# A minibinder interface on the Blautia LpdD-like chaperone-like domain

The binder covers a surface of the Blautia LpdD-like chaperone-like domain-containing protein where helices and a strand form a hydrophobic patch, bordered by charged side chains and loops with exposed backbone.

Target sequence: MERYREIERTLLGRKITARICFLDEGINVILTGGDKSHIGAVSGRVPGQDPADLELPGHREGVLAREWAGKLSKAWRTPVWVECGIHYENLDKEGISRVLETCGEMLEEILDKGQKEDWYQQQV

Starting minibinder, 65 residues: MTEEEFENLARQAYEFIVEHVDEEDMEEIIGLIWSMSNDYEDEEEAERFYKEVKRLYEEYKRRQQ

Computed backbone of the complex, before any changes:
């Protein structure tokens, strides 16, 4: 049975969205946003197995994908796959900080709400 | 991207890294910043960007000594 959650932030006039699919075994997350939605990196974390990471040529979103997959896999002790792509034109220091802070806040929201509201185990 | 835009982005990235990023994470964060700003760029330009940000960071470290 598949259950879907979505969280979103508006930042610099554009949206950053995390789309979360809870499976009977495993979690898939699509983290995208900014001026152009895309996927530049994918990370998988399976408890007890080696990490799996892929970045497309010219893309470096891997650090976000790895962080999300790692923390979510540890929190829920289940396989997690994260696809990530975020692009903003004309970032400056403040914009860079806000994008990264926002992604960190989104991950913490998922971890906090997901545990308190029992997102993975919810069967109603 | 113009040379002026490139240099400005490199300085912005450097300033962010000095303020927020541990040295061991610097390389990955430089790449992330580039990727977020330049989605379909030349790998040579990405490497040039990394080198420029790293150059600024190493200069900063020398001033701290």
């Amino acid at each position: 049975m598949e259950r879907y959650r979505e969280i979103e932030r508006t930042l610099l006039g554009r949206k950053i969205t995390a789309r979360i699919c809870f499976l009977d075994e495993g979690i898939n997350v699509i983290l995208t946003g900014g001026d152009k939605s895309h996927i530049g990196a994918v990370s998988g974390r399976v408890p007890g197995q080696d990490p799996a990471d892929l970045e497309l040529p010219g893309h470096r979103e891997g650090v976000l994908a790895r962080e999300w997959a790692g923390k979510l896999s540890k929190a829920w002790r289940t396989p997690v796959w994260v696809e990530c792509g975020i692009h903003y034109e004309n970032l400056d220091k403040e914009g860079i900080s806000r994008v990264l802070e926002t992604c960190g806040e989104m991950l913490e929201e998922i971890l906090d709400k997901g545990q308190k509201e029992d997102w993975y185990q919810q069967q109603v | 991207m113009t040379e002026e835009e490139f240099e400005n982005l490199a300085r912005q990235a450097y300033e962010f890294i000095v303020e927020h990023v541990d040295e061991e994470d610097m390389e990955e964060i430089i790449g992330l910043i580039w990727s977020m700003s330049n989605d379909y760029e030349d790998e040579e330009e990405a490497e040039r960007f990394y080198k420029e940000v790293k150059r600024l960071y190493e200069e900063y470290k020398r001033r701290q000594q």

All structures and outcomes here come from computation, not from experiment.

Binder helix 2 lays L32, I33 and M36 across the patch, which includes target V63, L64, I86, L91, I96, V99 and L100. Helix 1 adds F16 and gathers Q12, E15 and E19 around target K93. Beyond a connecting loop, E43 of helix 3 pairs with target R60. Each step mutates the template, meaning the best design so far, and is judged against it.

## The connecting loop and the polar rim

In step 1, Y40F is a setback for predicted binding, and the template stays. Binder Y40 lies in the loop without a steady target contact, and removing its hydroxyl leaves no reliably placed complex. The contacts do not explain the loss.

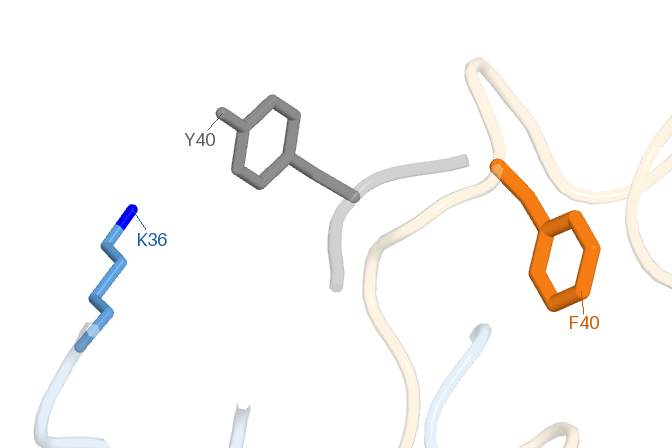
Y40F, overlaid on the template's pose near target K36, with the old side chain gray, the new one orange and target residues blue. Dashes in these pictures mark polar contacts in a single prediction; the text counts only contacts that most of the models share.

With E19R in step 2, the binder is expected to attach less firmly. E19 on helix 1 forms a salt bridge with target K93. The variant's pose is uncertain, but arginine plausibly turns that attraction into repulsion, and E19 stays.

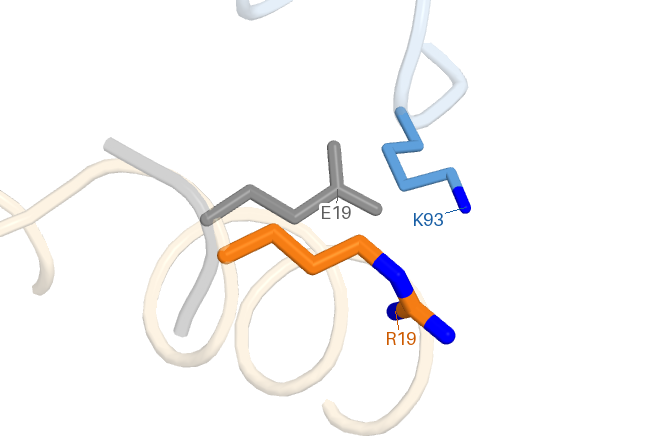
E19R beside target K93.

Step 3 combines Q12R + E19D + S35K, and the prediction is a loss of affinity. In the template, Q12 hydrogen-bonds to the backbone of target K93, E19 pairs with that lysine's charge, and S35 bonds to target E61 and the R60 backbone. Longer cations or a shorter acid could upset any of these, but without a dependable pose none can be singled out. All are dropped.

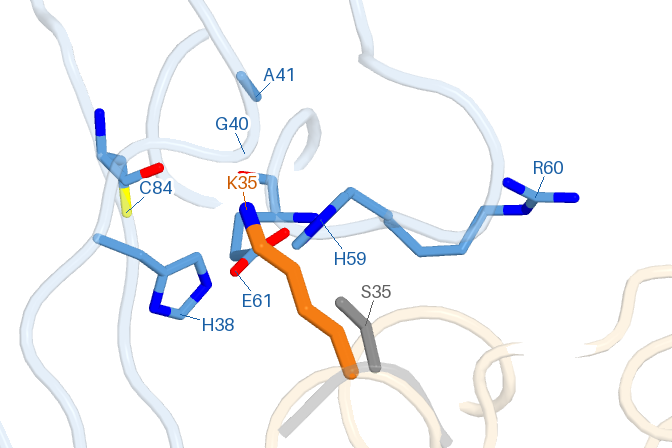
S35K, overlaid on the template's pose among target H38, H59, R60, E61 and their neighbors.

## Helix 2 and its flanks

Introducing G31Q + S35E + S37V in step 4 leaves predicted binding about the same. Q31 and V37 settle against target R60 and L91 respectively, which their predecessors only graze. E35, however, gives up the serine's hydrogen bonds and puts a negative charge near target E61. Binder M36 also loses target I86, and E43 its bond to the target G58 backbone. Gains and losses may cancel, and the template is unchanged.

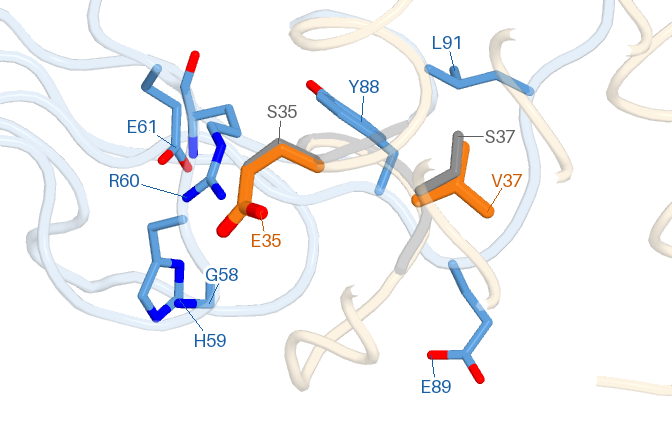
S35E and S37V with target residues including R60, E61, Y88 and L91.

For predicted binding, D39S in step 5 is an improvement, and it enters the template. Loop residue D39 only brushes target K36 and H87, and serine holds no steady contact. Elsewhere, binder L32 loses target E61, while M36 loses target I86 and a backbone hydrogen bond to H87. The contacts offer no explanation for the gain.

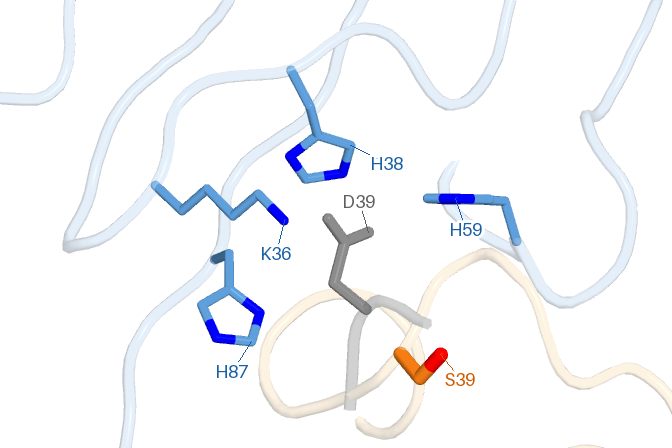
D39S near target K36, H38, H59 and H87.

Carrying E28F in step 6, the binder is predicted to hold far less firmly. E28 rests on target V63 and forms a salt bridge with R66. Phenylalanine might suit the valine but cannot replace that charge pairing, a likely reason that no convincing complex emerges. E28 is retained.

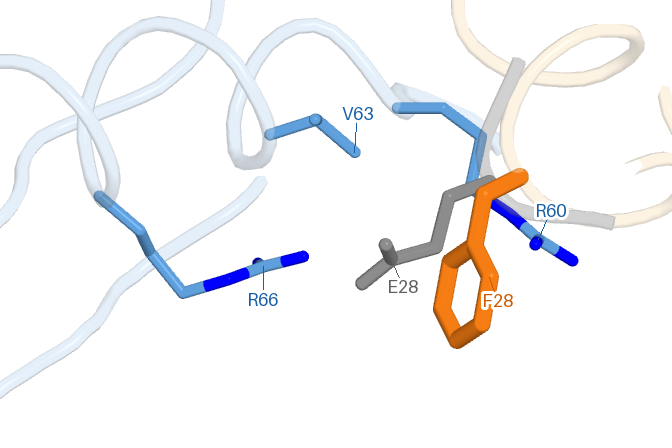
E28F with target R60, V63 and R66.

Step 7 brings F16Y + M36L + E41P, with a large computed gain of affinity. Y16 keeps the ring's contacts with target I96, S97 and L100, though not K93. L36 preserves the backbone-to-backbone hydrogen bond with target Y88 and the packing on V99 and L100, trading L91 for I86. P41 lies against target G58 and H59, whereas glutamate hardly reaches P57. Binder L32 regains target E61, and A46 meets target G58.

Leucine may fill the patch with less flexibility than methionine, and proline may steady the loop, but their contributions cannot be separated. All three mutations join the template.

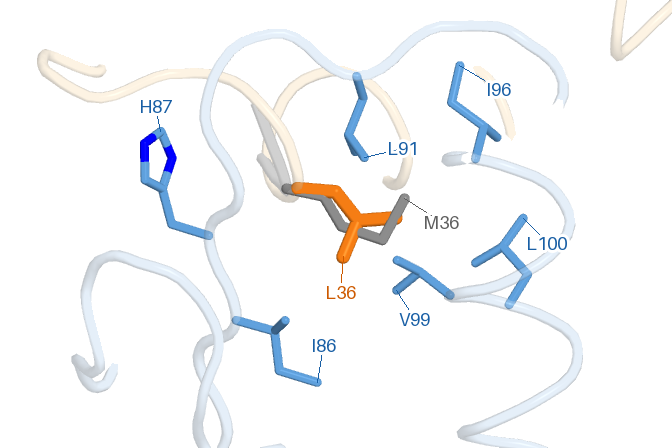
M36L among target I86, H87, L91, I96, V99 and L100.

Introducing G31V in step 8 sharply lowers predicted binding, so glycine stays. G31 only skims target R60, and the variant cannot be placed with confidence. Glutamine is tolerated here in the step 4 combination, so size alone is an unlikely cause. Valine's branching close to the backbone may crowd the site or strain helix 2.

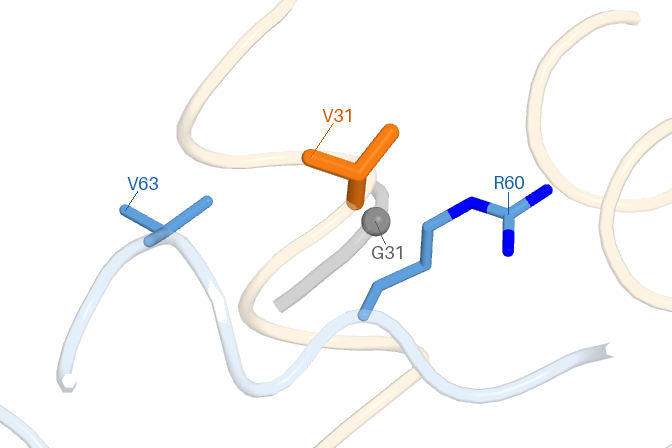
G31V near target R60 and V63.

In step 9, Q12R + A46Y falls far behind the template in predicted binding and is discarded. Q12 fits against target D92 and K93, while the small A46 on helix 3 touches target G58. Either larger side chain might prevent close approach, though no trustworthy pose shows which.

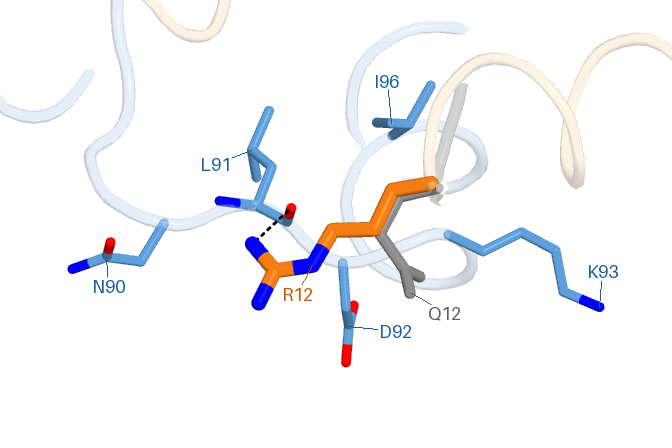
Q12R with target N90, L91, D92, K93 and I96.

## The connecting loop and the helix leading into it

With D42T in step 10, the binder is expected to attach more firmly, and this becomes the template. Both residues make only glancing contact with target G58, so the effect looks indirect, perhaps a shift of the loop. Binder L36 gains target L91, S37 bonds to the target Y88 backbone, and S39 meets target H38. In exchange, S35 stops packing on target R60, and N38 loses its backbone bond to target H87.

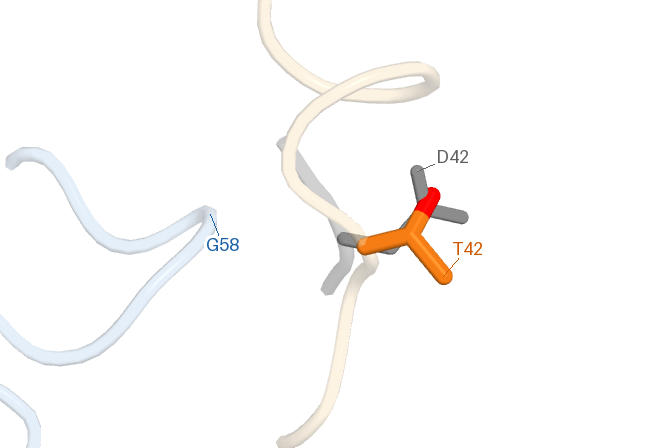
D42T beside target G58.

Step 11 tests I29R, and predicted affinity is essentially unchanged. I29 has no lasting target contact, arginine only just reaches target L100, and binder L32 slips off target L64. The position seems peripheral, and the template keeps I29.

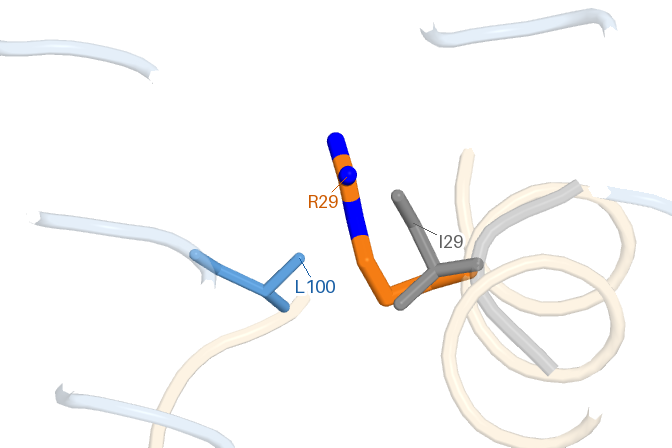
I29R near target L100.

Introducing S39G in step 12 lowers modelled binding. In the current template S39 is well engaged, lying against target H38 and H87, with backbone hydrogen bonds to H59 and H87 and a side-chain bond to H87. Glycine retains only the backbone bond to H87, and binder L36 loses target L91. Binder S35 and N38 recover the contacts lost in step 10, apparently too little to offset a missing hydroxyl and a looser loop. S39 stays.

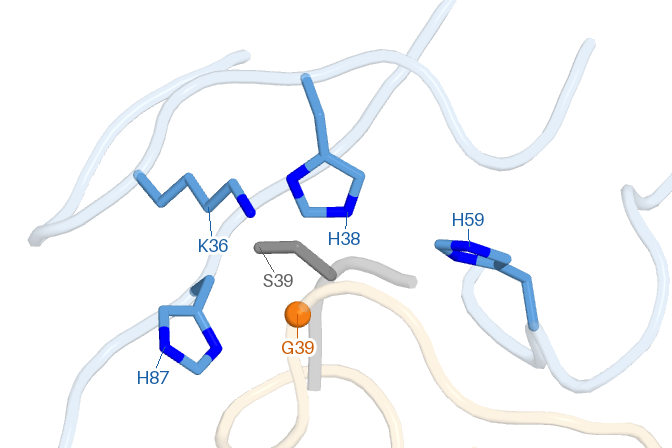
S39G with target K36, H38, H59 and H87.

For predicted binding, S35N in step 13 is a large setback and is not kept. Serine hydrogen-bonds to the backbone of target R60 and E61 and to the E61 side chain. Asparagine keeps most of this and adds target H59, but drops the E61 backbone bond. Binder L32 also loses target E61, and W34 its bond to the target G58 backbone. The larger amide may win its contacts by displacing its neighbors.

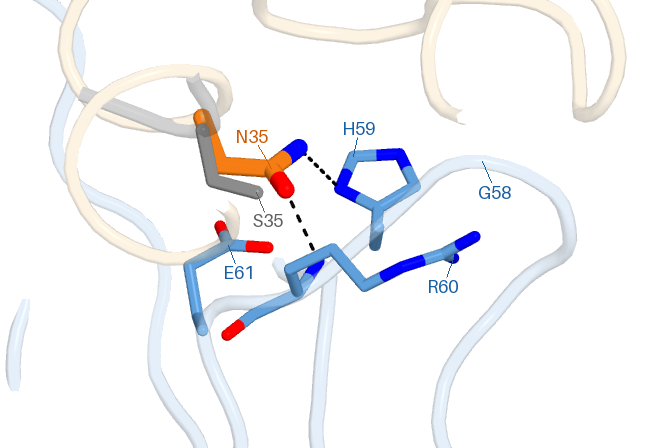
S35N against target G58, H59, R60 and E61.

## The outer helices and the contacts around target H87

Carrying E19L + N38I in step 14, the binder is predicted to attach less firmly, and the template stands. L19 touches target K93 but cannot form a salt bridge, a role binder E15 takes up. I38 gains a backbone bond to target H87, and S35 packs against target R60, yet the contacts that L36, S37 and S39 gain in step 10 disappear. Either the missing acid or the rearranged loop could be responsible.

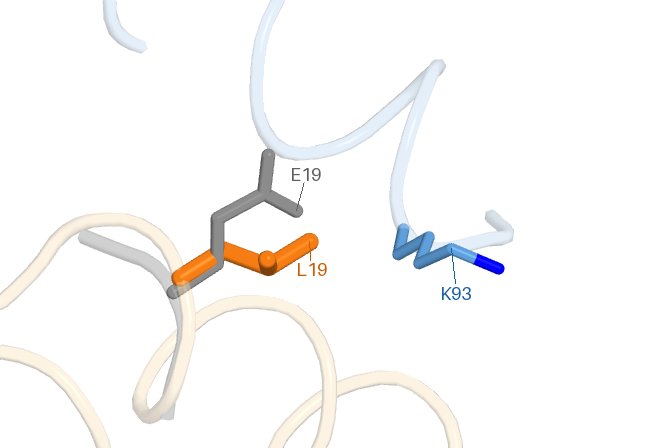
E19L beside target K93.

Step 15 pairs Q12K + N38Y, with a large predicted loss of affinity, and neither is kept. Lysine puts a positive charge where Q12 bonds to the backbone of target K93. Tyrosine adds bulk where N38 lightly touches target H38, H59 and H87. The binding geometry is unresolved, so repulsion and crowding remain conjectures.

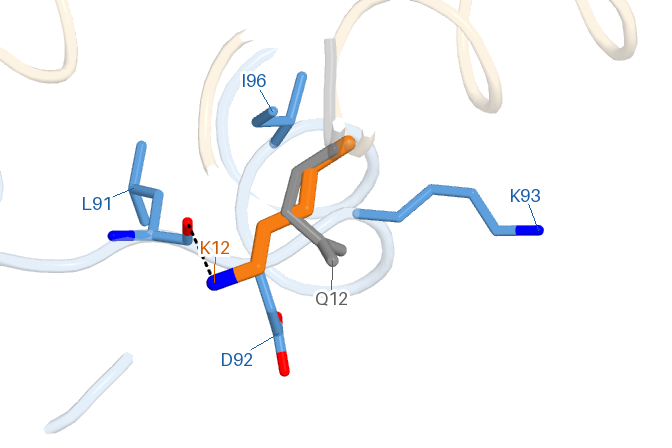
Q12K with target L91, D92, K93 and I96.

Introducing L36V + S39V + E43M in step 16 greatly lowers computed binding, and the template is unchanged. No reliable pose results, but each mutation alters an engaged side chain. V36 has less reach into the hydrophobic patch, V39 lacks the hydroxyl that bonds to target H87, and M43 cannot form the salt bridge with target R60. Any of these may contribute.

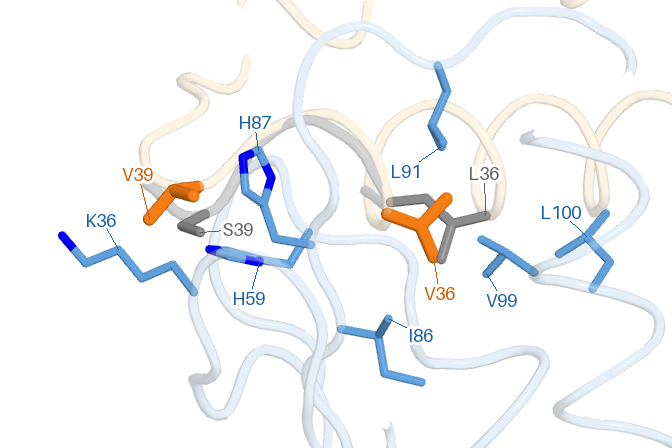
L36V and S39V with target residues including H59, I86, H87, L91, V99 and L100.

In step 17, N38S + E43D improves on the template in predicted binding, and both are adopted. S38 forms a backbone hydrogen bond to target H87. D43 preserves the salt bridge with target R60 and the bond to the G58 backbone while adding contact with P57. Binder S37 and A46 gain packing on target L91 and R60 respectively, although S39 loses target H38 and its backbone bonds to H59 and H87. Shorter side chains may let this region sit closer, but neither mutation is tested alone.

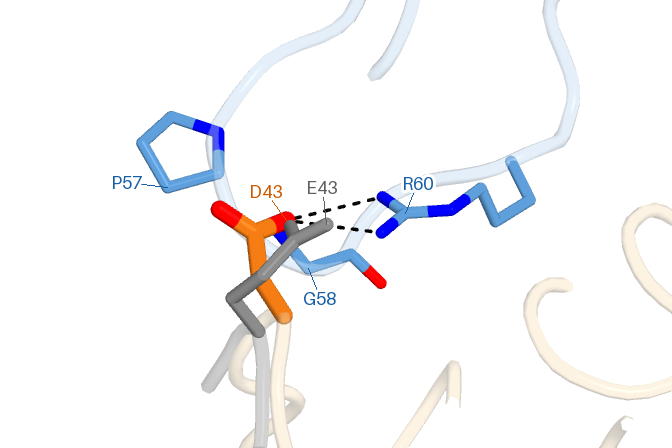
E43D with target P57, G58 and R60.

## The interface as a whole

The best design is the step 17 template, carrying F16Y + M36L + N38S + D39S + E41P + D42T + E43D. It is predicted to bind far better than the start, with a confidently modelled interface.

Final sequence: MTEEEFENLARQAYEYIVEHVDEEDMEEIIGLIWSLSSSYPTDEEAERFYKEVKRLYEEYKRRQQ

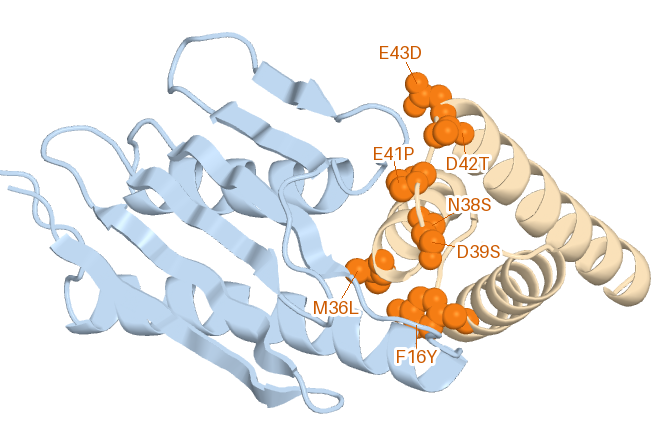
The final complex, with the target pale blue, the binder pale orange and side chains that differ from the start as orange spheres.

The predictions favor a hydrophobic center: binder L32, I33 and L36, with an aromatic ring at 16, covering the patch around target I96 and L100. The backbone at position 36 also pairs with target Y88. Support for leucine at 36 and tyrosine at 16 comes only from a combination with P41.

Around that center, they favor acids at binder 19, 28 and 43, facing target K93, R66 and R60 respectively, and glutamine at 12. Against the target's loops and H87, small polar residues do best, notably serine at binder 35 and 39, alongside S38, P41 and T42 in the connecting loop.

The single mutations to avoid in the models are charge reversal at 19, phenylalanine at 28 or 40, valine at 31, asparagine at 35 and glycine at 39. A positive charge at 12 is also suspect, since every variant carrying one fares worse, though always in company with other mutations.